Side-chain swaps in a nanobody against the archaeal UPF0147 protein Sv326_0699

The target, Sv326_0699, has the sequence: MAKTNVEQIISLMEEVENDTSIPRNVRKAVTDAKEKMKGDEGELRTRASSAIYLLDEVSNDINMPMHARTQIWTLMSALETVKG

The starting binder is a 119-residue nanobody (VHH): ELQLVESGGGLVQAGGSLTVSCAASGDIFSIDFWGWSRQAPGKERELVAEIDGNGETHYADTVKGRFTISRDNAKNTLYLQMNSLKPEDTAMYYCAAWRREKLEFESHWGQGTQVTVSG

Computed backbone of the complex, before any changes:
Amino acid sequence: MAKTNVEQIISLMEEVENDTSIPRNVRKAVTDAKEKMKGDEGELRTRASSAIYLLDEVSNDINMPMHARTQIWTLMSALETVKG
Amino acid sequence: ELQLVESGGGLVQAGGSLTVSCAASGDIFSIDFWGWSRQAPGKERELVAEIDGNGETHYADTVKGRFTISRDNAKNTLYLQMNSLKPEDTAMYYCAAWRREKLEFESHWGQGTQVTVSG
Repeated sequence: MAKTNVEQIISLMEEVENDTSIPRNVRKAVTDAKEKMKGDEGELRTRASSAIYLLDEVSNDINMPMHARTQIWTLMSALETVKG
Repeated sequence: ELQLVESGGGLVQAGGSLTVSCAASGDIFSIDFWGWSRQAPGKERELVAEIDGNGETHYADTVKGRFTISRDNAKNTLYLQMNSLKPEDTAMYYCAAWRREKLEFESHWGQGTQVTVSG
């Protein structure tokens, strides 16, 4: 993966936030995760773990569109890389 | 470059049926998800139906049992068969495709086709 830094992850989060074809609860979880990553509360590893937790809470929603589920898994996978 | 063009929209009476089509051209071989969304006046755009490369489908609860998504790989065309139409189905219907490119998800959208259901 050529670009797996915090800026790349935030950019992908913004793509999800702006796609209203994705349910509001999922978009909200992504917004909350983005705010954890952009904030300064704790170390990056801790903020990434918090972001993963927020995304995981919606990741098993059976009513989520397939493309949205794949985007959430991609975000979680990328966050794991940053977490270490 | 992937291009999506919708057609088949129009005016239909409540209880009627209509099929909308989406022709794909250009860089079509890497579409991971292909589907239909709709936007009614004053509302947010919502996903209606999606199909993946294996033929698995997903439908919004509001259209389950009434709408059927399908694709014709020989024609590179996606269809949405809409039956038992209701005035609430009135919206601009957009074809959309998503593909994974490295870490990013690229979304591609058509210009839309208007479906109007009158009762």

The site centres on target M66 and H67, helical residues that follow a loop running from I62 to P65. It continues along target T70, Q71 and T74, and takes in the helical Q8 and R24 and the loop around T20. In the starting binder, CDR2 meets the region from target N63 to H67, F33 of CDR1 rests against target M66, H67 and T70, and CDR3 reaches from target H67 to T74 and across to Q8. The binder's framework also takes part, with L47 against target P65 and E44 forming salt bridges to target R24 and R27.

Residues are numbered sequentially along each chain, not by an antibody scheme. Every structure described, and every gain, loss or lack of change, is a computed estimate rather than a measurement. Each mutant is made from and compared with the current lead, initially the starting design.

1. The binder receives E to D at position 50 and L to F at position 103, and predicted affinity decreases sharply. In the lead, E50 hydrogen-bonds to the backbone of target M66 and H67 and to the H67 side chain, while binder L103 lies against target Q8. The mutant cannot be placed reliably on the target. Aspartate may be too short to make those bonds, but the two swaps cannot be separated.

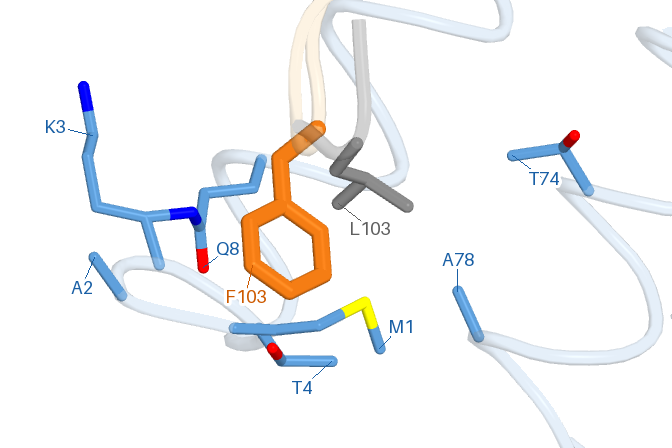
L to F at position 103, laid onto the earlier pose near target Q8, T74 and A78, with the old side chain gray, the new one orange and target residues blue. Here and below, any dashes link polar atoms that lie close in one sampled model; the text counts only contacts that most of the models share.

2. With R to S at position 100, in CDR3, predicted binding is improved. Arginine touches and hydrogen-bonds to target T74. Serine keeps a link to T74 through its own backbone, bonds to target Q71 and the H67 backbone, and fits against T70 and Q71. Binder W98 also gains hydrogen bonds to target D19 and H67. A shorter, uncharged polar side chain seems to let CDR3 settle against the helix. This mutant becomes the lead.

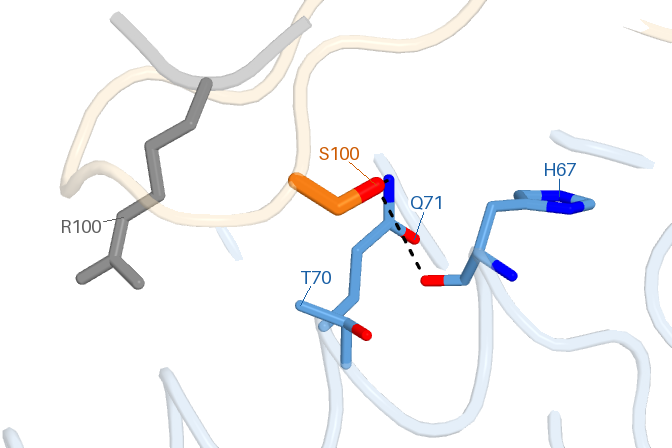
R to S at position 100, with the old binder laid onto the new pose beside target H67, T70 and Q71.

3. This mutant combines H to R at position 58, W to L at position 98 and E to L at position 101. Predicted binding is greatly reduced, and no dependable pose emerges. In the lead, H58 covers target N63, P65 and M66, W98 engages target D19 and H67, and E101 only grazes target T70 and T74. The first two swaps disturb more of the interface and are the likelier causes.

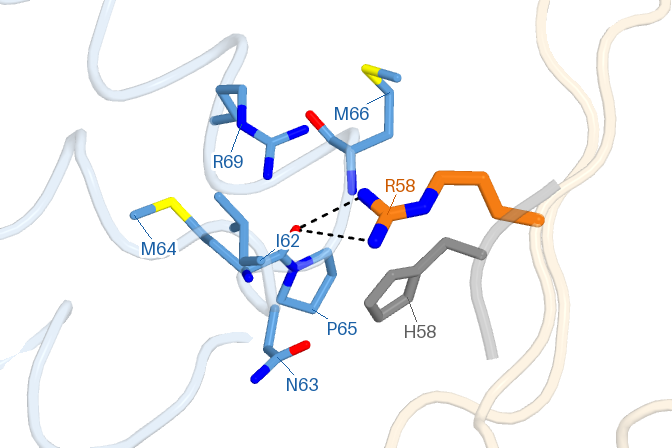
H to R at position 58, beside target N63, P65 and M66.

4. Swapping E to S at position 50 and E to M at position 104 brings a large decrease in predicted affinity. The binding geometry becomes uncertain. Since binder E104 only brushes target L12, suspicion falls on position 50, where serine has neither the reach nor the charge that glutamate offers to the backbone of target M66 and H67.

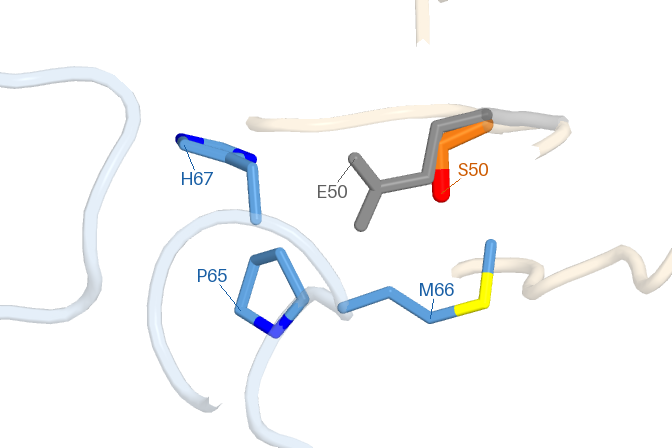
E to S at position 50, laid onto the earlier pose beside target P65, M66 and H67.

5. With W to D at position 98 alone, predicted affinity decreases steeply. The lead's tryptophan lies against target H67 and hydrogen-bonds to it and to target D19, whereas the mutant has no trustworthy pose. Aspartate removes a broad ring surface and would put a negative charge near that of D19, either of which could explain the loss.

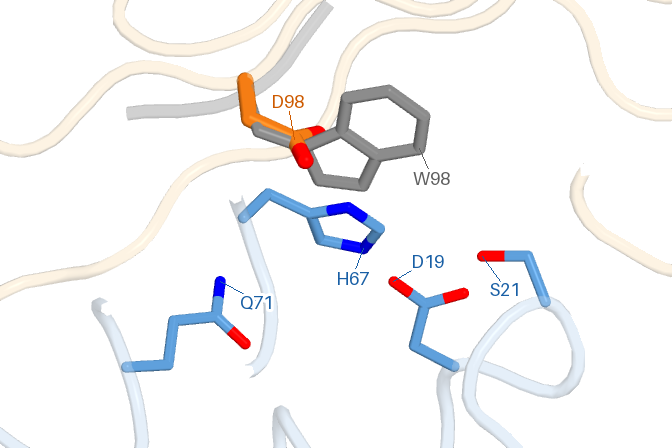
W to D at position 98, laid onto the earlier pose among target D19, S21, H67 and Q71.

6. After E to G at position 101, predicted binding is reduced. The glutamate makes only glancing contact with target T70 and T74, and glycine makes none that persists. Next door, binder S100 loses its contacts with target T70 and Q71, including the hydrogen bond to Q71. The cost therefore looks indirect: a more flexible backbone may unsettle the particular arrangement that serine relies on.

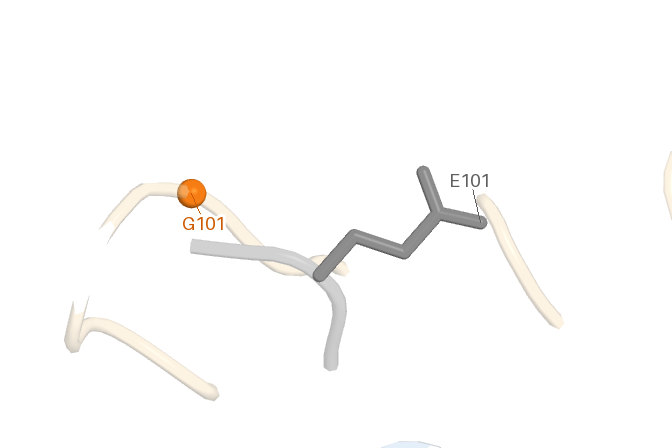
E to G at position 101, with the old binder laid onto the new pose and no target residue near enough to draw.

7. The swaps are F to Y at position 33, E to K at position 56 and W to Y at position 98, and predicted binding is strongly reduced. In the lead, F33 and W98 both meet target H67, while E56 skims target M66. The mutant yields no reliable complex, so the contacts cannot show whether the altered rings or the charge reversal is responsible.

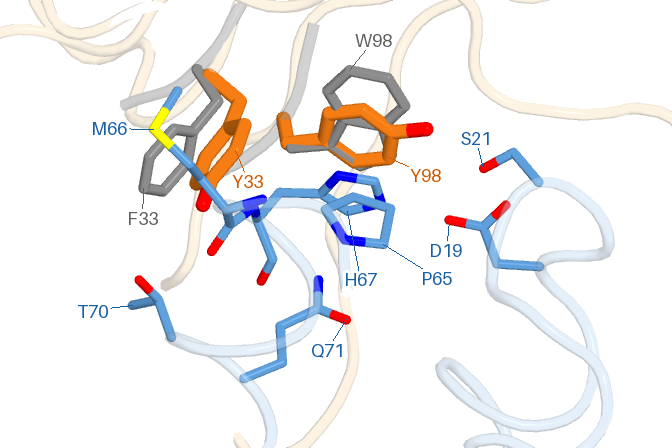
F to Y at position 33 and W to Y at position 98, laid onto the earlier pose near target D19, M66, H67 and T70.

8. When I to Y at position 31 is paired with S to Q at position 100, predicted affinity increases. Neither residue at position 31, in CDR1, holds a lasting contact. Glutamine rests against target T70 and T74 without serine's hydrogen bonds. Elsewhere, the backbone of binder R45 bonds to target T20, and binder L103 gains target I9 and A78, while binder W98 loses its hydrogen bonds and F105 its contact with target V16. The benefit may come from this wider resettling, and neither swap can claim it alone. Both are carried forward.

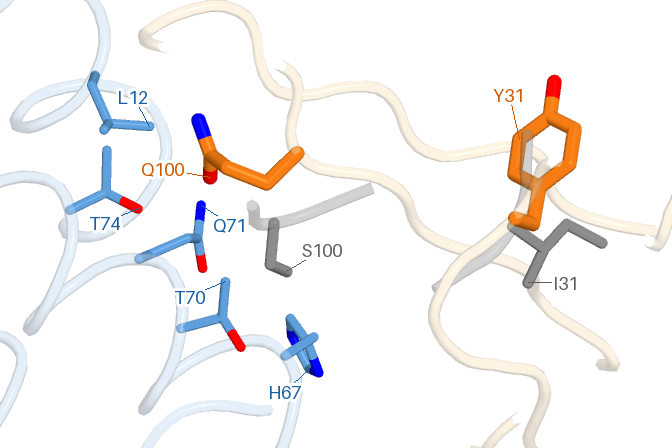
S to Q at position 100 and I to Y at position 31, with target L12, H67, T70, Q71 and T74.

9. CDR3 takes W to F at position 98, E to G at position 101 and S to W at position 107, and predicted binding is improved. F98 spans target H67, T70 and Q71, where tryptophan meets only H67. W107 adds a contact with target H67 that serine lacks, and position 101 stays off the target. Binder Q100 gains a hydrogen bond to target T74, and binder L103 and F105 reach target L12 and E15, respectively. Fuller aromatic cover around H67 may outweigh the loss of binder E44's salt bridges and of F33's contact with target T70. All three swaps enter the current lead.

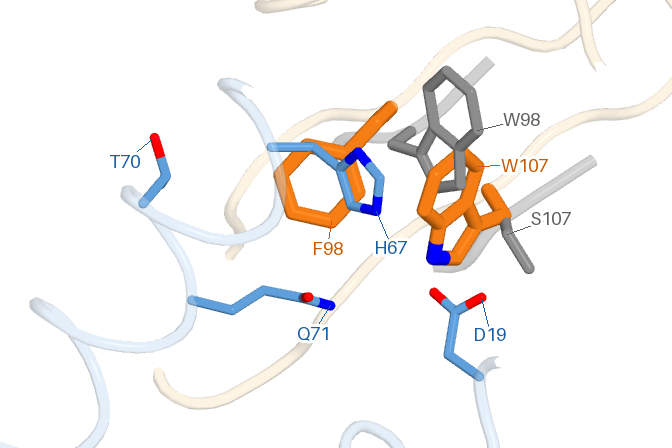
W to F at position 98 and S to W at position 107, near target D19, H67, T70 and Q71.

10. With F to V at position 33 and L to I at position 103, predicted affinity decreases. Valine keeps target M66 but no longer reaches H67, and isoleucine only grazes target Q8 and L12, whereas leucine sits against L12. Both swaps thin the interface, and new contacts from binder E50 and D52 to target M66 apparently do not compensate.

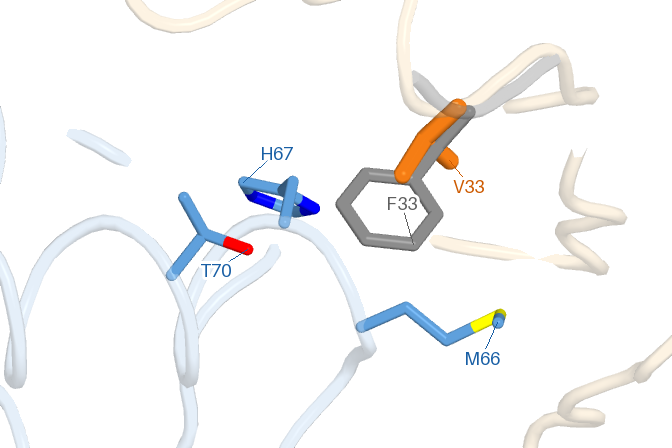
F to V at position 33, beside target M66, H67 and T70.

11. Combining F to H at position 33 with H to G at position 58 leaves predicted binding greatly reduced. No convincing pose is found. Glycine removes the side chain that covers target N63, P65 and M66, and histidine offers target M66 and H67 a smaller, more polar ring than phenylalanine. Either change, or both, could be responsible.

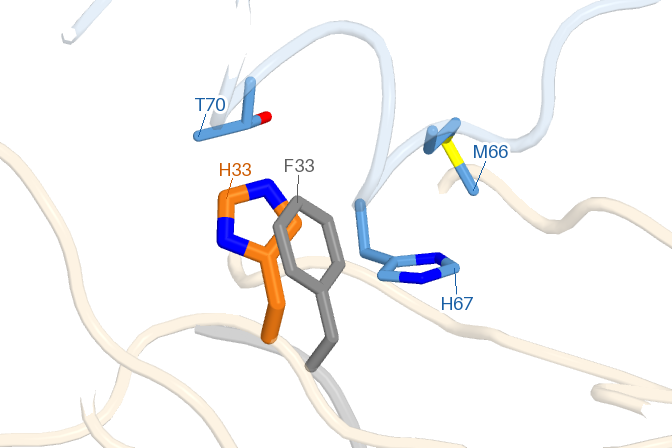
F to H at position 33, facing target M66, H67 and T70.

12. The single swap E to F at position 50 causes a large decrease in predicted affinity, and the binder's placement becomes unreliable. A phenyl ring cannot replace glutamate's hydrogen bonds to target M66 and H67, and its bulk may crowd the site. Together with mutants 1 and 4, this suggests a need for a carboxylate with glutamate's reach.

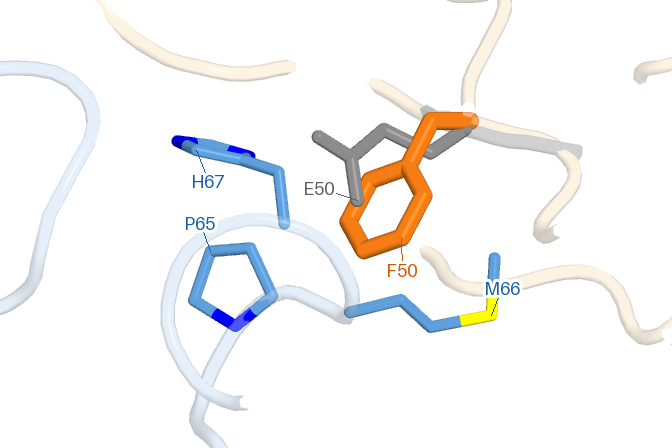
E to F at position 50, laid onto the earlier pose beside target P65, M66 and H67.

13. F to W at position 98 restores the starting residue, and predicted binding is reduced. Both rings touch target H67, T70 and Q71, but with tryptophan, binder Q100 loses target T70 and binder F105 loses target E15. The larger ring may displace its CDR3 neighbours. This comparison isolates a predicted advantage for phenylalanine in the current lead.

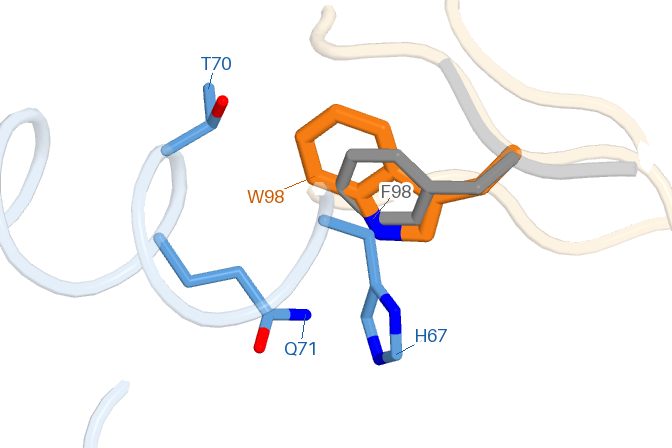
F to W at position 98, beside target H67, T70 and Q71.

14. With F to Y at position 33 alone, predicted binding is essentially unchanged. Tyrosine retains target M66 and H67, and adds a contact and a hydrogen bond with target T70. That bond may merely repay the cost of taking the hydroxyl out of water. The lead keeps F33.

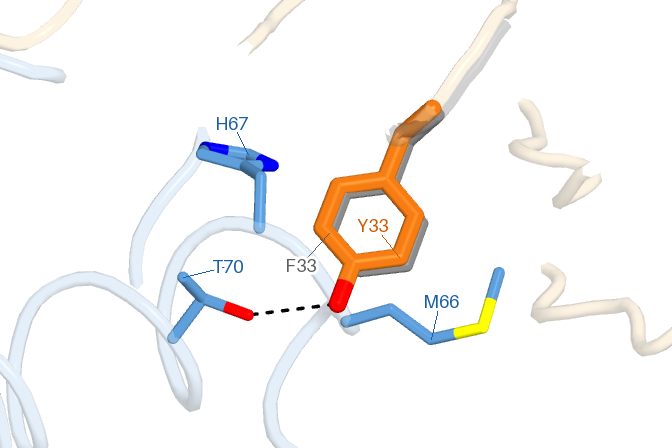
F to Y at position 33, beside target M66, H67 and T70.

15. Here F to Y at position 33 joins I to L at position 51 and F to Y at position 98, and predicted affinity decreases sharply. The mutant has no well-defined pose. Because Y33 alone is tolerated, the other swaps or their combination with it are implicated. Binder I51 hardly meets target M66, so a hydroxyl at position 98, against target H67, T70 and Q71, is a plausible but unproven cause.

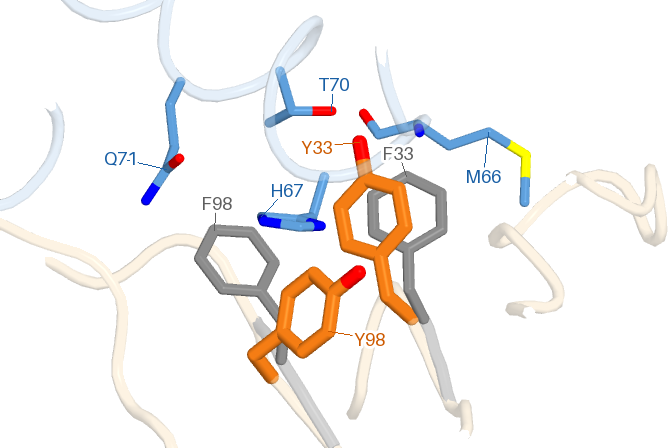
F to Y at positions 33 and 98, laid onto the earlier pose near target M66, H67, T70 and Q71.

16. Swapping L to M at position 103 leaves predicted affinity about the same. Leucine contacts target L12, and the longer, more flexible methionine also reaches target Q8, I9 and A78. The contacts do not explain why this wider footprint brings no gain. L103 is retained.

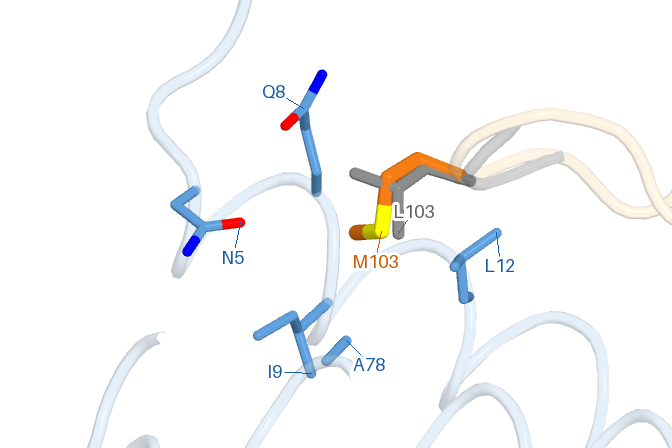
L to M at position 103, among target Q8, I9, L12 and A78.

17. With F to L at position 33, E to M at position 56 and W to T at position 107, predicted binding is greatly reduced. L33 still meets target M66 and H67, and position 56 still only skims M66, but threonine loses tryptophan's contact with target H67. Binder F105 also loses target E15, although binder E44 regains a salt bridge to target R27. Removing W107 is the most visible explanation, but it is not tested alone.

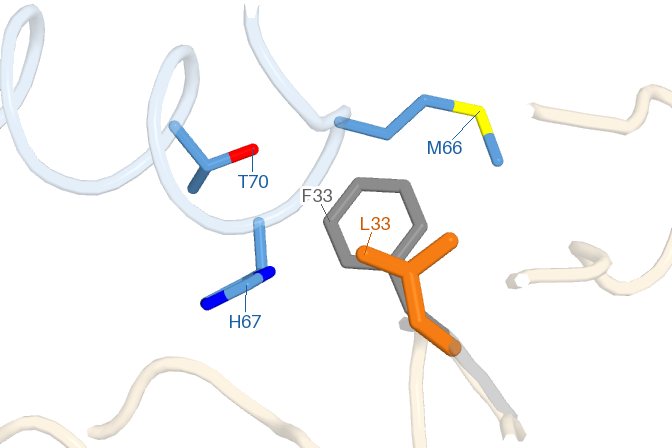
F to L at position 33, beside target M66, H67 and T70.

The best design overall is mutant 9, whose predicted binding is greatly improved over the start and whose interface is modelled with confidence. It differs from the starting binder by carrying Y31, F98, Q100, G101 and W107.

Its sequence is: ELQLVESGGGLVQAGGSLTVSCAASGDIFSYDFWGWSRQAPGKERELVAEIDGNGETHYADTVKGRFTISRDNAKNTLYLQMNSLKPEDTAMYYCAAFRQGKLEFEWHWGQGTQVTVSG

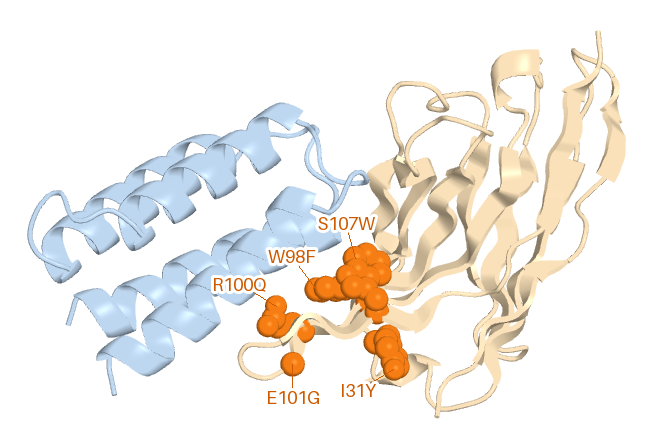
The whole final complex, with the target pale blue, the binder pale orange and the side chains that differ from the start as orange spheres.

The predictions favor a binder that hydrogen-bonds to target M66 and H67 and surrounds them with rings. Binder E50 supplies the bonds, H58 covers the adjoining target loop, and F33, F98 and W107 gather around target H67. Position 33 accepts phenylalanine or tyrosine, while position 98 does best with phenylalanine. At binder position 100, facing target T70 and T74, the favored designs carry uncharged, polar serine or glutamine in place of arginine. Leucine and methionine serve about equally at position 103 against target L12. Binder F105 and framework residues E44, R45 and L47 complete the interface, though their preferences are untested.

The predictions argue against replacing E50 or putting an acid at position 98. Less certainly, because the swaps come in combinations, they also disfavor leucine or tyrosine at position 98 and smaller side chains at positions 33, 58 and 107. An added hydrogen bond or a wider footprint does not by itself raise predicted affinity, and preserving the close fit around target M66 and H67 appears to matter more.